# Mutating a nanobody against a Vibrio UPF0033 protein

The starting design is a 120-residue nanobody that sits against the β-strands of its target, a UPF0033 domain-containing protein from Vibrio. Nothing here has been assayed: all structures and effects on binding are a model's predictions.

Target sequence: MTNLDLRAQRCPLALLLAKRHVVAMASGEECAILVQDPSSKSDILRFLSQHGFQVECVELNDYFSLNVMKGTE

Starting nanobody: QLQLVESGGGLVQPGGSLRLSCAASGFSVSDYVMAWVRQPHGKGLEYIATIFRLGGNTYYSDSVKGRFTISRDNAKNTLYLQMNSLKPEDTAMYYCARLKSTDSGSMDYKGQGTQVTVSS

In silico complex, binder last:
Amino acid sequence: MTNLDLRAQRCPLALLLAKRHVVAMASGEECAILVQDPSSKSDILRFLSQHGFQVECVELNDYFSLNVMKGTE
Amino acid sequence: QLQLVESGGGLVQPGGSLRLSCAASGFSVSDYVMAWVRQPHGKGLEYIATIFRLGGNTYYSDSVKGRFTISRDNAKNTLYLQMNSLKPEDTAMYYCARLKSTDSGSMDYKGQGTQVTVSS
């Protein structure tokens, strides 16, 4: 799965684009989502956690990298 | 206790290669997101390569993508950075870092560093 760069985006658009991207993920796929805006990062993390994705969030340089894996449910 | 000991730095000509090692003790490298960060003299820290705990996925900064490769050997509890096509702007102190998943301040622990100098 390709990585998604949302560093130029803010919610609500950032969240909508993240949702659209991860809906296309197959079971067991991974991708990184790059987010600069802290509020957008929090919203995306909340959504992913509530919808069965495994997520690791780290702050890199001036942005956040969310490593997302879709569960094999 | 927790230790991260970097090695493998040195002087190398432009276009050359180096392989950095980071020996970890006190914890398993497989249990954490691990990273290489670098600091050019008089500048701030730059994360250049990250290896994630989930599935072992990796991420690279644009400055090193395609030239550097992060890896780990869980049996030796060691993190590696293969650096190819080195440029003078890669000159920096290179640190191994343990990260934790968090909203901010992800760097949990950092080694003492190993110097890499790229000069003709």

Numbering runs sequentially along each chain, without an antibody scheme. The binder's V33, F52, L99 and S106 gather around target V58, while its Y47 and Y59 lie against target L60. Binder R53 and D103 form salt bridges with target E56 and K41, respectively, and binder S101 and T102 hydrogen-bond to the backbone of target C57.

## R53→E/G55→T/Y59→W

Is R53→E/G55→T/Y59→W predicted to bind worse than the starting design? Yes, worse, so it is set aside.

The mutant has no reliable pose, leaving only the old contacts as clues. Binder R53 pairs with target E56, G55 grazes target E30, and Y59 lies against target L34, L60 and Y63. A glutamate facing target E56 could be repelled, but the three mutations cannot be judged separately.

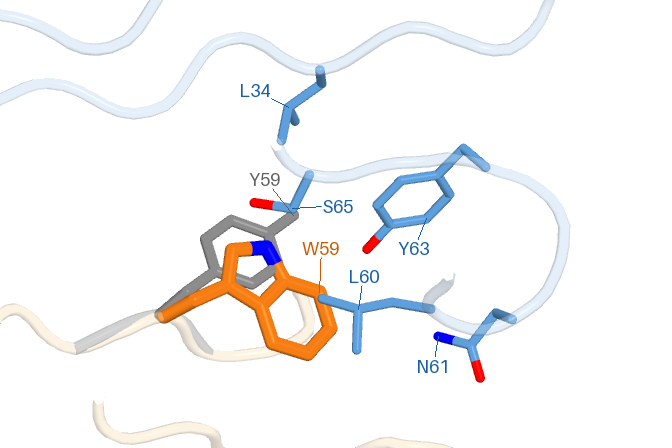
Y59→W laid onto the earlier pose, with the old side chain gray, the new one orange, and target L34, L60 and Y63 among the residues in blue. Here and below, any dashes link polar atoms that lie close in one sampled model; a bond that most other predictions lack is treated as absent in the text.

## Y59→V

Is Y59→V expected to bind the target worse than the starting design? No, it is far better, and becomes the best design so far.

Valine keeps the contact with target L34 but gives up the tyrosine's packing on target L60 and Y63 and its hydrogen bond to the latter. Meanwhile, binder N57 and the backbone of T58 gain hydrogen bonds to target N3, and binder Y47 settles against target N61. The smaller side chain may let its neighbours seat more closely.

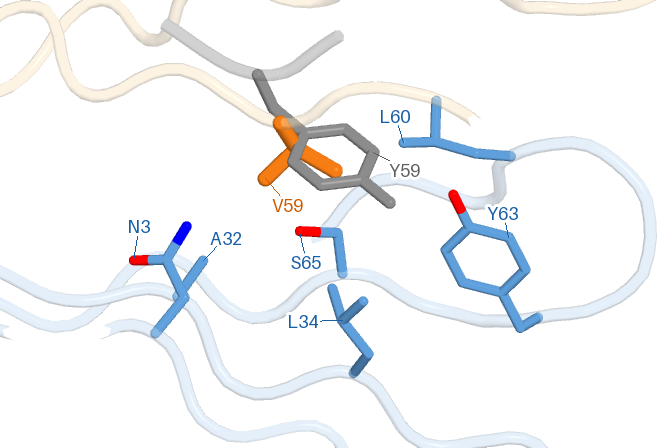
Y59→V beside target N3, L34, L60 and Y63.

## F52→Y/L54→Y/G55→N

Where should F52→Y/L54→Y/G55→N rank against the best design so far in predicted binding? Above it, and all three mutations are carried forward with V59.

Binder Y52 keeps the ring's contacts with target V58 and N67 and adds hydrogen bonds to the side chain and backbone of target S65. Y54 rests on target M69, replacing leucine's packing on target Q54 and E56 and its backbone bonds to target E56 and N67. Where G55 hardly reached the target, N55 bonds to the backbone of target G28 and, through its own backbone, to target E30. The new polar contacts plausibly help, though the gain belongs to the set.

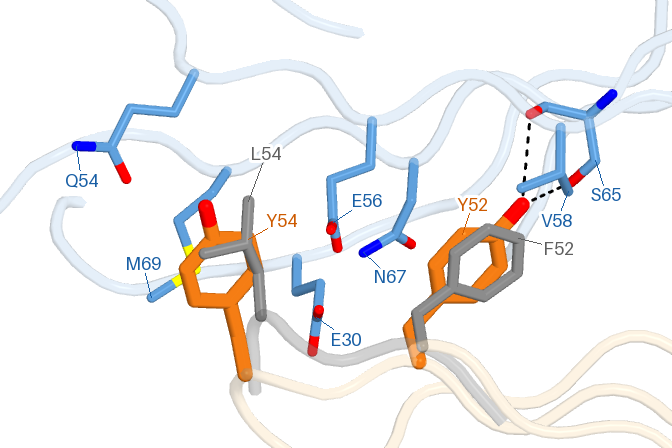
F52→Y/L54→Y among target E56, V58, S65, N67 and M69.

## R53→P/T58→N/S106→T

Would you agree that R53→P/T58→N/S106→T should bind better than the best design so far? The prediction disagrees: it is far worse.

No dependable pose emerges. Proline cannot keep binder R53's salt bridge to target E56, and it constrains the loop. The other mutations could disturb binder T58's backbone bond to target N3, or S106's fit against target V58 and E59. Any of them might contribute.

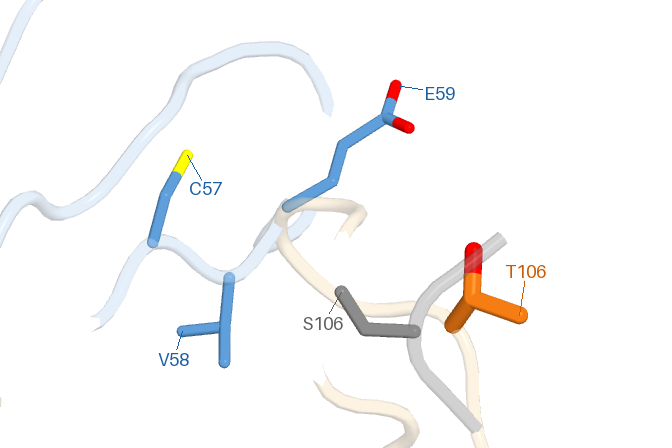
S106→T laid onto the earlier pose, near target C57, V58 and E59.

## Y52→F/N55→G/S101→T

Is Y52→F/N55→G/S101→T modelled as a weaker binder than the best design so far? Yes, weaker.

Without the hydroxyl, binder F52 still packs but loses its bonds to target S65. G55 keeps the backbone bond to target E30 but not the link to target G28. T101 leans on target E56 instead of bonding to target C57, and binder T102 and S106 lose their respective holds on target C57 and V58. The cost may be spread over both loops.

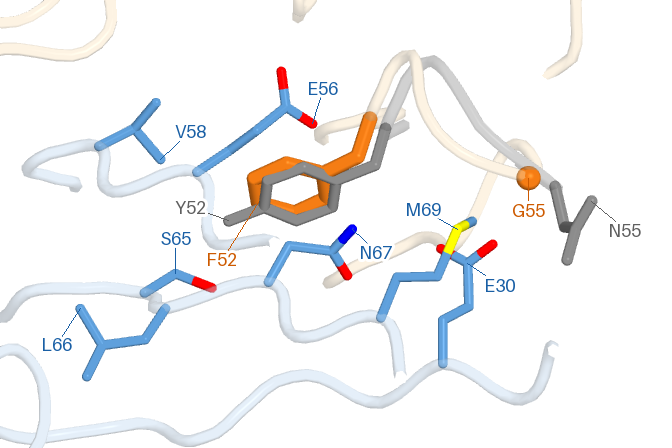
Y52→F/N55→G with target E30, V58, S65 and N67.

## Y52→S/N57→D/T102→W

Is Y52→S/N57→D/T102→W predicted to bind the target worse than the best design so far? Yes, it is far worse.

The mutant cannot be placed with confidence. Serine removes the ring that covers target V58 and N67. Aspartate puts a negative charge where binder N57 touches target E30 and bonds to target N3 and N67. Tryptophan adds bulk where binder T102 pairs with the backbone of target C57. Each is a plausible liability.

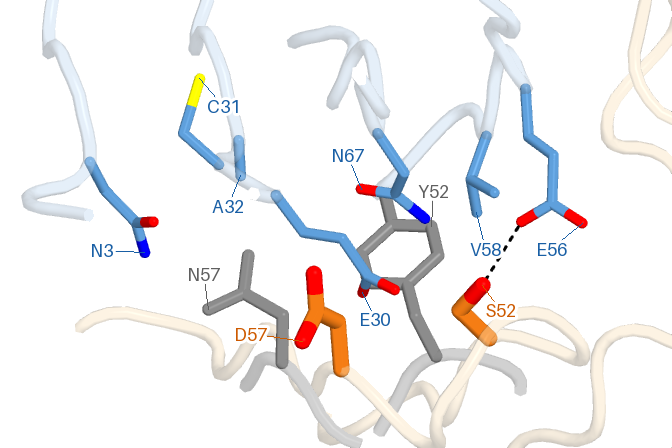
Y52→S/N57→D near target N3, E30, V58 and N67.

## T58→S

How should T58→S rank against the best design so far in computed binding? Below it.

Both threonine and serine bond to target N3 through the binder's backbone, so the contacts do not explain the drop. Threonine's branched side chain generally favors a strand conformation, which might matter here.

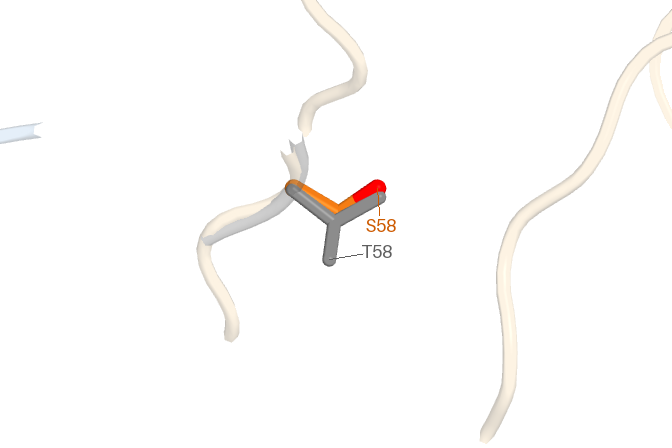
T58→S, with no target residue close enough to be drawn.

## T102→I

Suppose someone claims that T102→I binds better than the best design so far. Should you agree? No, it is predicted to bind worse.

Binder T102 makes a backbone-to-backbone hydrogen bond with target C57, which I102 only brushes. Binder S101, D103 and G105 also lose their links to target C57, K41 and E59, respectively. A larger, nonpolar side chain seems to shift the loop, so even a backbone bond can depend on the side chain.

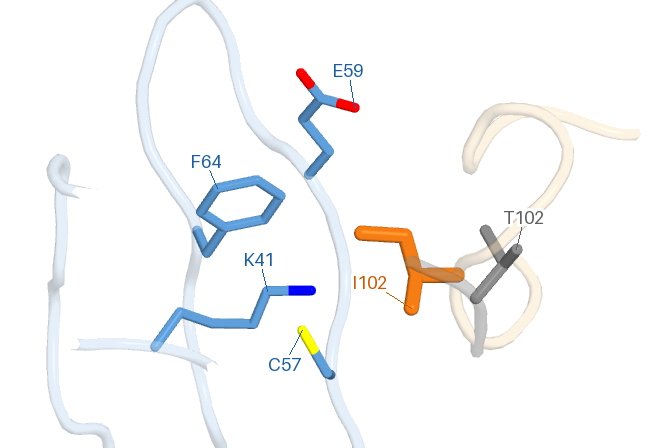
T102→I beside target K41, C57, E59 and F64.

## Y52→V

Is Y52→V expected to bind worse than the best design so far? Yes, far worse.

No convincing pose is found. Valine is probably too short to replace the ring against target V58 and N67, and it has no hydroxyl for target S65. The same substitution helps at binder position 59, so its value depends on the surroundings.

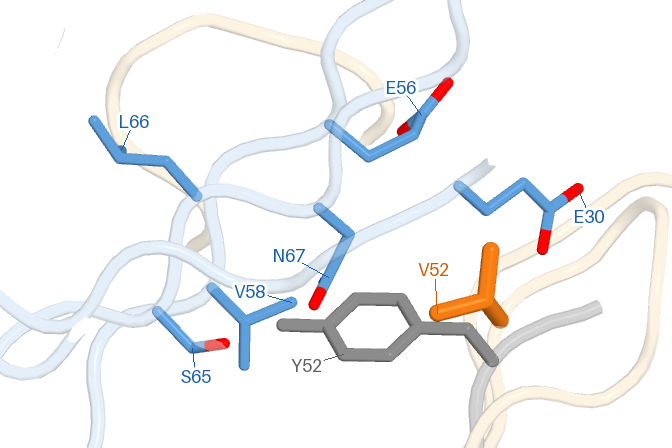
Y52→V with target V58, S65 and N67.

## Y54→L

Is Y54→L modelled as worse at binding the target than the best design so far? Yes, it is worse.

Leucine still rests on target M69, as tyrosine does, but binder N55 loses its bond to target G28 and binder G105 its bond to target E59. This single reversion shows that Y54 contributes in the present design, perhaps by positioning other residues.

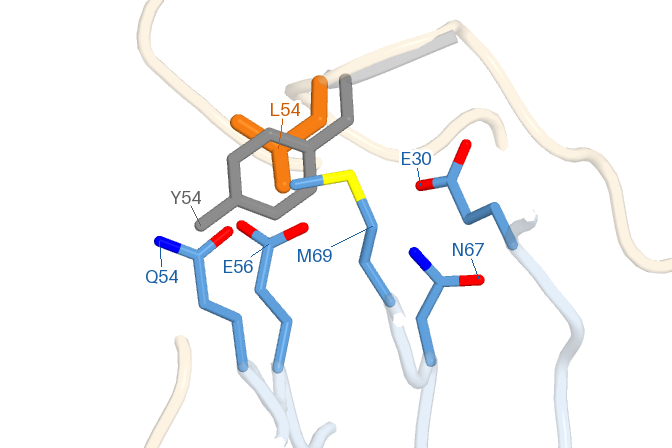
Y54→L near target Q54, E56 and M69.

## Y52→E/T102→N/S104→R

Where does Y52→E/T102→N/S104→R stand against the best design so far in predicted binding? Far below it.

Its placement is uncertain. Glutamate replaces binder Y52's ring with a charge near the target's nonpolar V58 and acidic E30, probably a poor match. However, binder T102, which bonds to target C57, and S104, which skims target E59, change too, so the cause is not isolated.

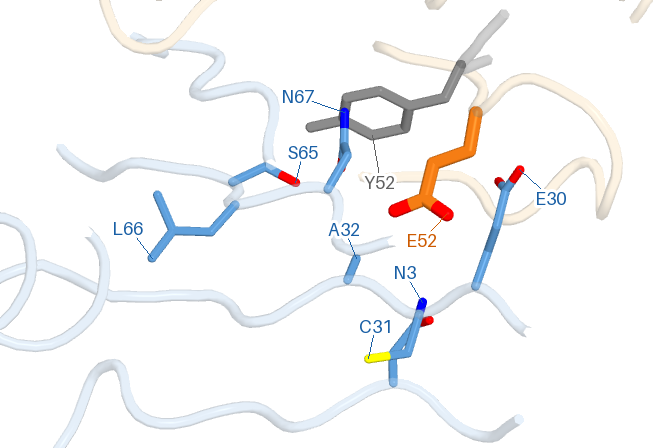
Y52→E among target N3, E30, S65 and N67.

## Y52→F/Y54→L/D103→G

Would you agree that Y52→F/Y54→L/D103→G should outdo the best design so far? The prediction says otherwise: it binds worse.

Binder F52 keeps its packing but drops the bonds to target S65, L54 stays on target M69, and G103 gives up the salt bridge to target K41. Binder S101, T102 and G105 also lose their hydrogen bonds to target C57 and E59. New packing of binder N55 on target E30 apparently does not compensate.

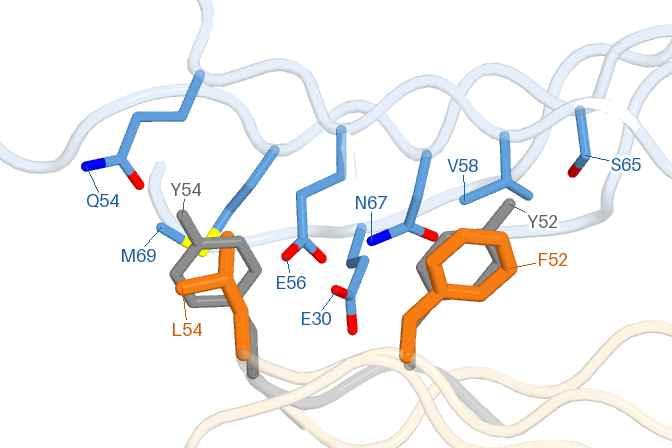
Y52→F/Y54→L beside target E56, V58, S65 and M69.

## V33→Y/S101→G/S106→L

Is V33→Y/S101→G/S106→L computed to bind worse than the best design so far? Yes, by a wide margin.

There is no trustworthy pose to inspect. Binder V33 and S106 both fit against target V58, where larger residues may crowd each other. Replacing the two serines also removes hydroxyls that bond to the backbone of target C57 and E59. Crowding, lost bonds or both could be responsible.

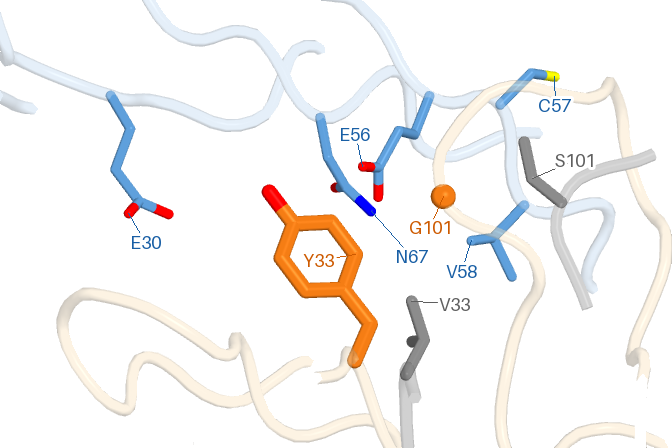
V33→Y/S101→G near target E56, C57 and V58.

## T102→S

Is T102→S predicted to bind the target worse than the best design so far? No, it is about equivalent, and T102 stays.

Serine preserves the backbone pairing with target C57. Set beside the isoleucine result, this suggests that a small hydroxyl-bearing residue suits the loop and that threonine's methyl group is dispensable.

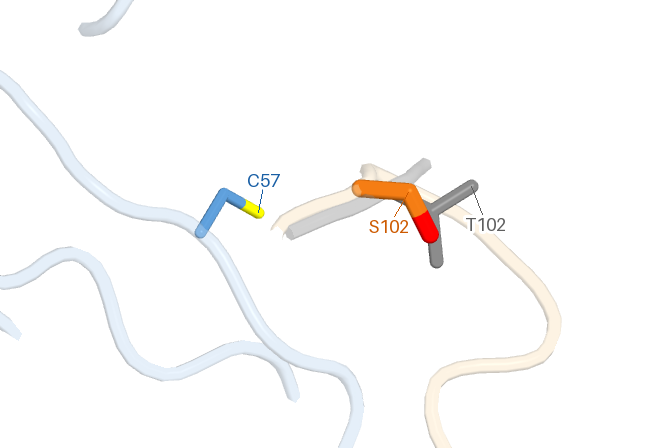
T102→S next to target C57.

## D103→S

How should D103→S rank against the best design so far in modelled binding? Roughly level with it, so D103 is retained.

The salt bridge to target K41 disappears, and serine only grazes target K41, E59 and F64. The bridge seems to add little, perhaps because pairing the charges barely repays the cost of drawing them away from water.

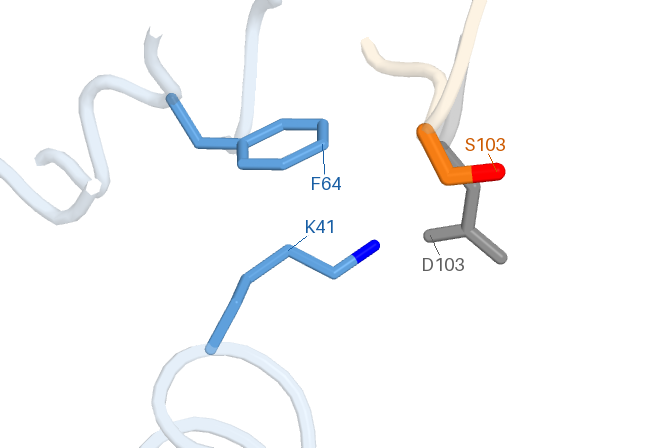
D103→S with target K41 and F64.

## Y52→I

Suppose Y52→I is said to bind better than the best design so far. Do you agree? The model does not; it predicts worse binding.

Isoleucine packs against target E30 and N67 but loses tyrosine's contacts with target V58 and S65. Binder N57 also loses its bond to target N67, while binder S101 gains a contact with target E56. The penalty is smaller than with valine, possibly because isoleucine fills more of the ring's space.

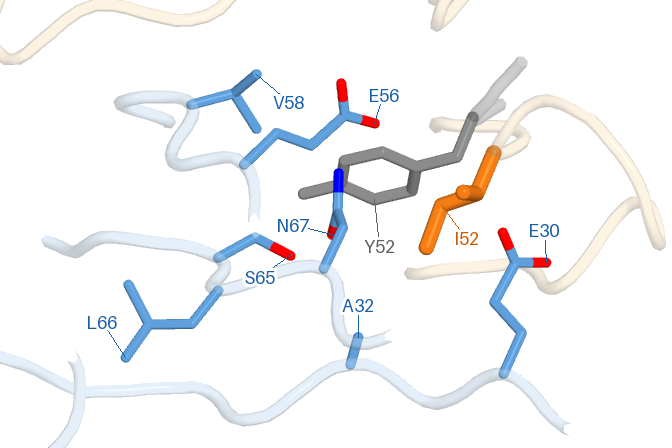
Y52→I among target E30, V58, S65 and N67.

## Y54→D

Is Y54→D expected to bind worse than the best design so far? Yes, much worse.

The model finds no pose it can rely on. Aspartate offers little surface to replace tyrosine's against target M69, and it brings a negative charge near target E30 and E56. That could explain why it costs more than the nonpolar leucine.

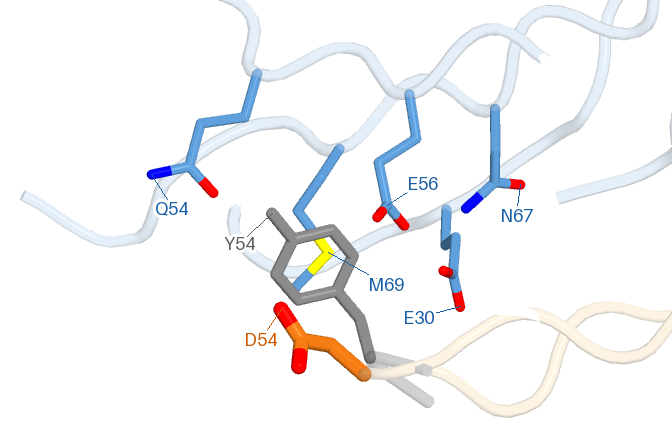
Y54→D laid onto the earlier pose, near target E30, E56 and M69.

## Y54→F/N55→D/T58→N

Is Y54→F/N55→D/T58→N computed to bind the target worse than the best design so far? Yes, it is far worse.

With the pose unresolved, the reasons are conjecture. Phenylalanine could in principle still cover target M69. Aspartate lacks the amide with which binder N55 bonds to target G28, and may be repelled by target E30. Binder T58, whose backbone bonds to target N3, is sensitive even to serine, so it is also a suspect.

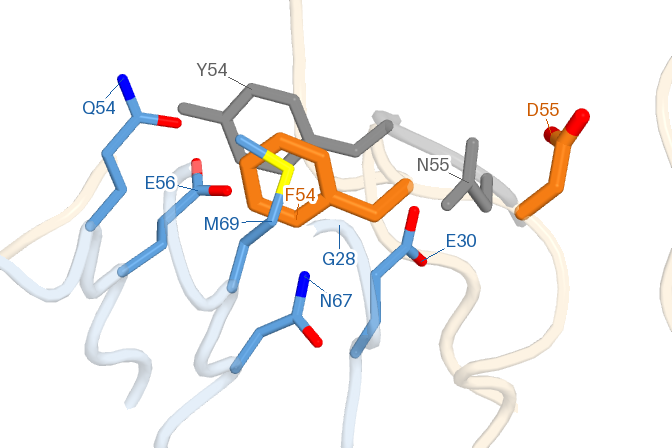
Y54→F/N55→D beside target G28, E30 and M69.

## L99→D

Where should L99→D rank against the best design so far in predicted binding? Far below it.

Binder L99 lies against target V58, and the mutant has no credible pose. Aspartate probably removes hydrophobic packing while placing a charge where water cannot easily stabilize it.

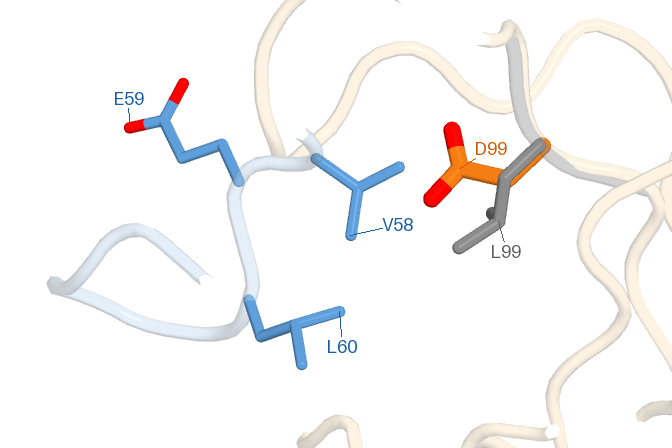
L99→D laid onto the earlier pose, near target V58, E59 and L60.

## The design with F52→Y/L54→Y/G55→N/Y59→V

The best design overall carries these four mutations and is predicted to bind far better than the start. Its modelled interface, which also includes a salt bridge from binder D62 to target R7, is moderately confident.

Final nanobody: QLQLVESGGGLVQPGGSLRLSCAASGFSVSDYVMAWVRQPHGKGLEYIATIYRYNGNTVYSDSVKGRFTISRDNAKNTLYLQMNSLKPEDTAMYYCARLKSTDSGSMDYKGQGTQVTVSS

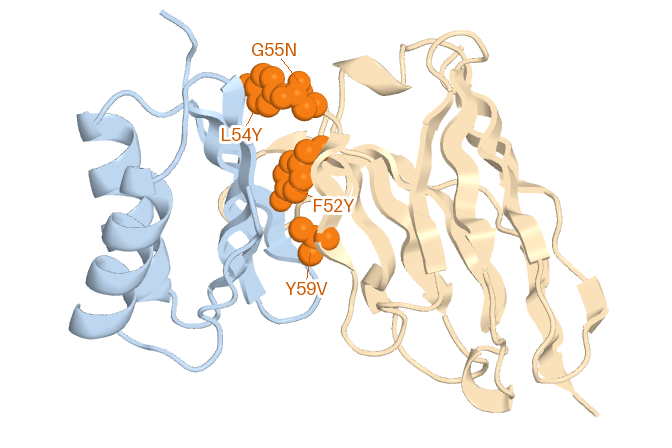
The whole final complex, with the target pale blue, the binder pale orange and the side chains that differ from the start as orange spheres.

## What this target wants from a binder

The predictions favor uncharged packing around target V58, supplied by binder Y52 and L99 with V33 and S106 alongside. Tyrosine is the best residue tried at binder position 52, where it combines a ring with hydrogen bonds to target S65. It is also preferred at 54, against target M69, whereas 59 does far better with a compact valine against target L34.

Around this core, the favored design has neutral hydrogen-bonding residues: N55 and N57 toward target G28, E30, N3 and N67, and small hydroxyl-bearing residues at 101, 102 and 106 along the backbone of target C57 and E59. Of these, only 102 is tested alone, and it accepts serine or threonine. Threonine beats serine at binder position 58, for reasons the contacts do not reveal. Binder D103's salt bridge appears optional, while the value of R53's is never isolated.

The predictions argue against acidic residues at binder positions 54 and 99, aliphatic replacements for the ring at 52, and a larger nonpolar residue at 102.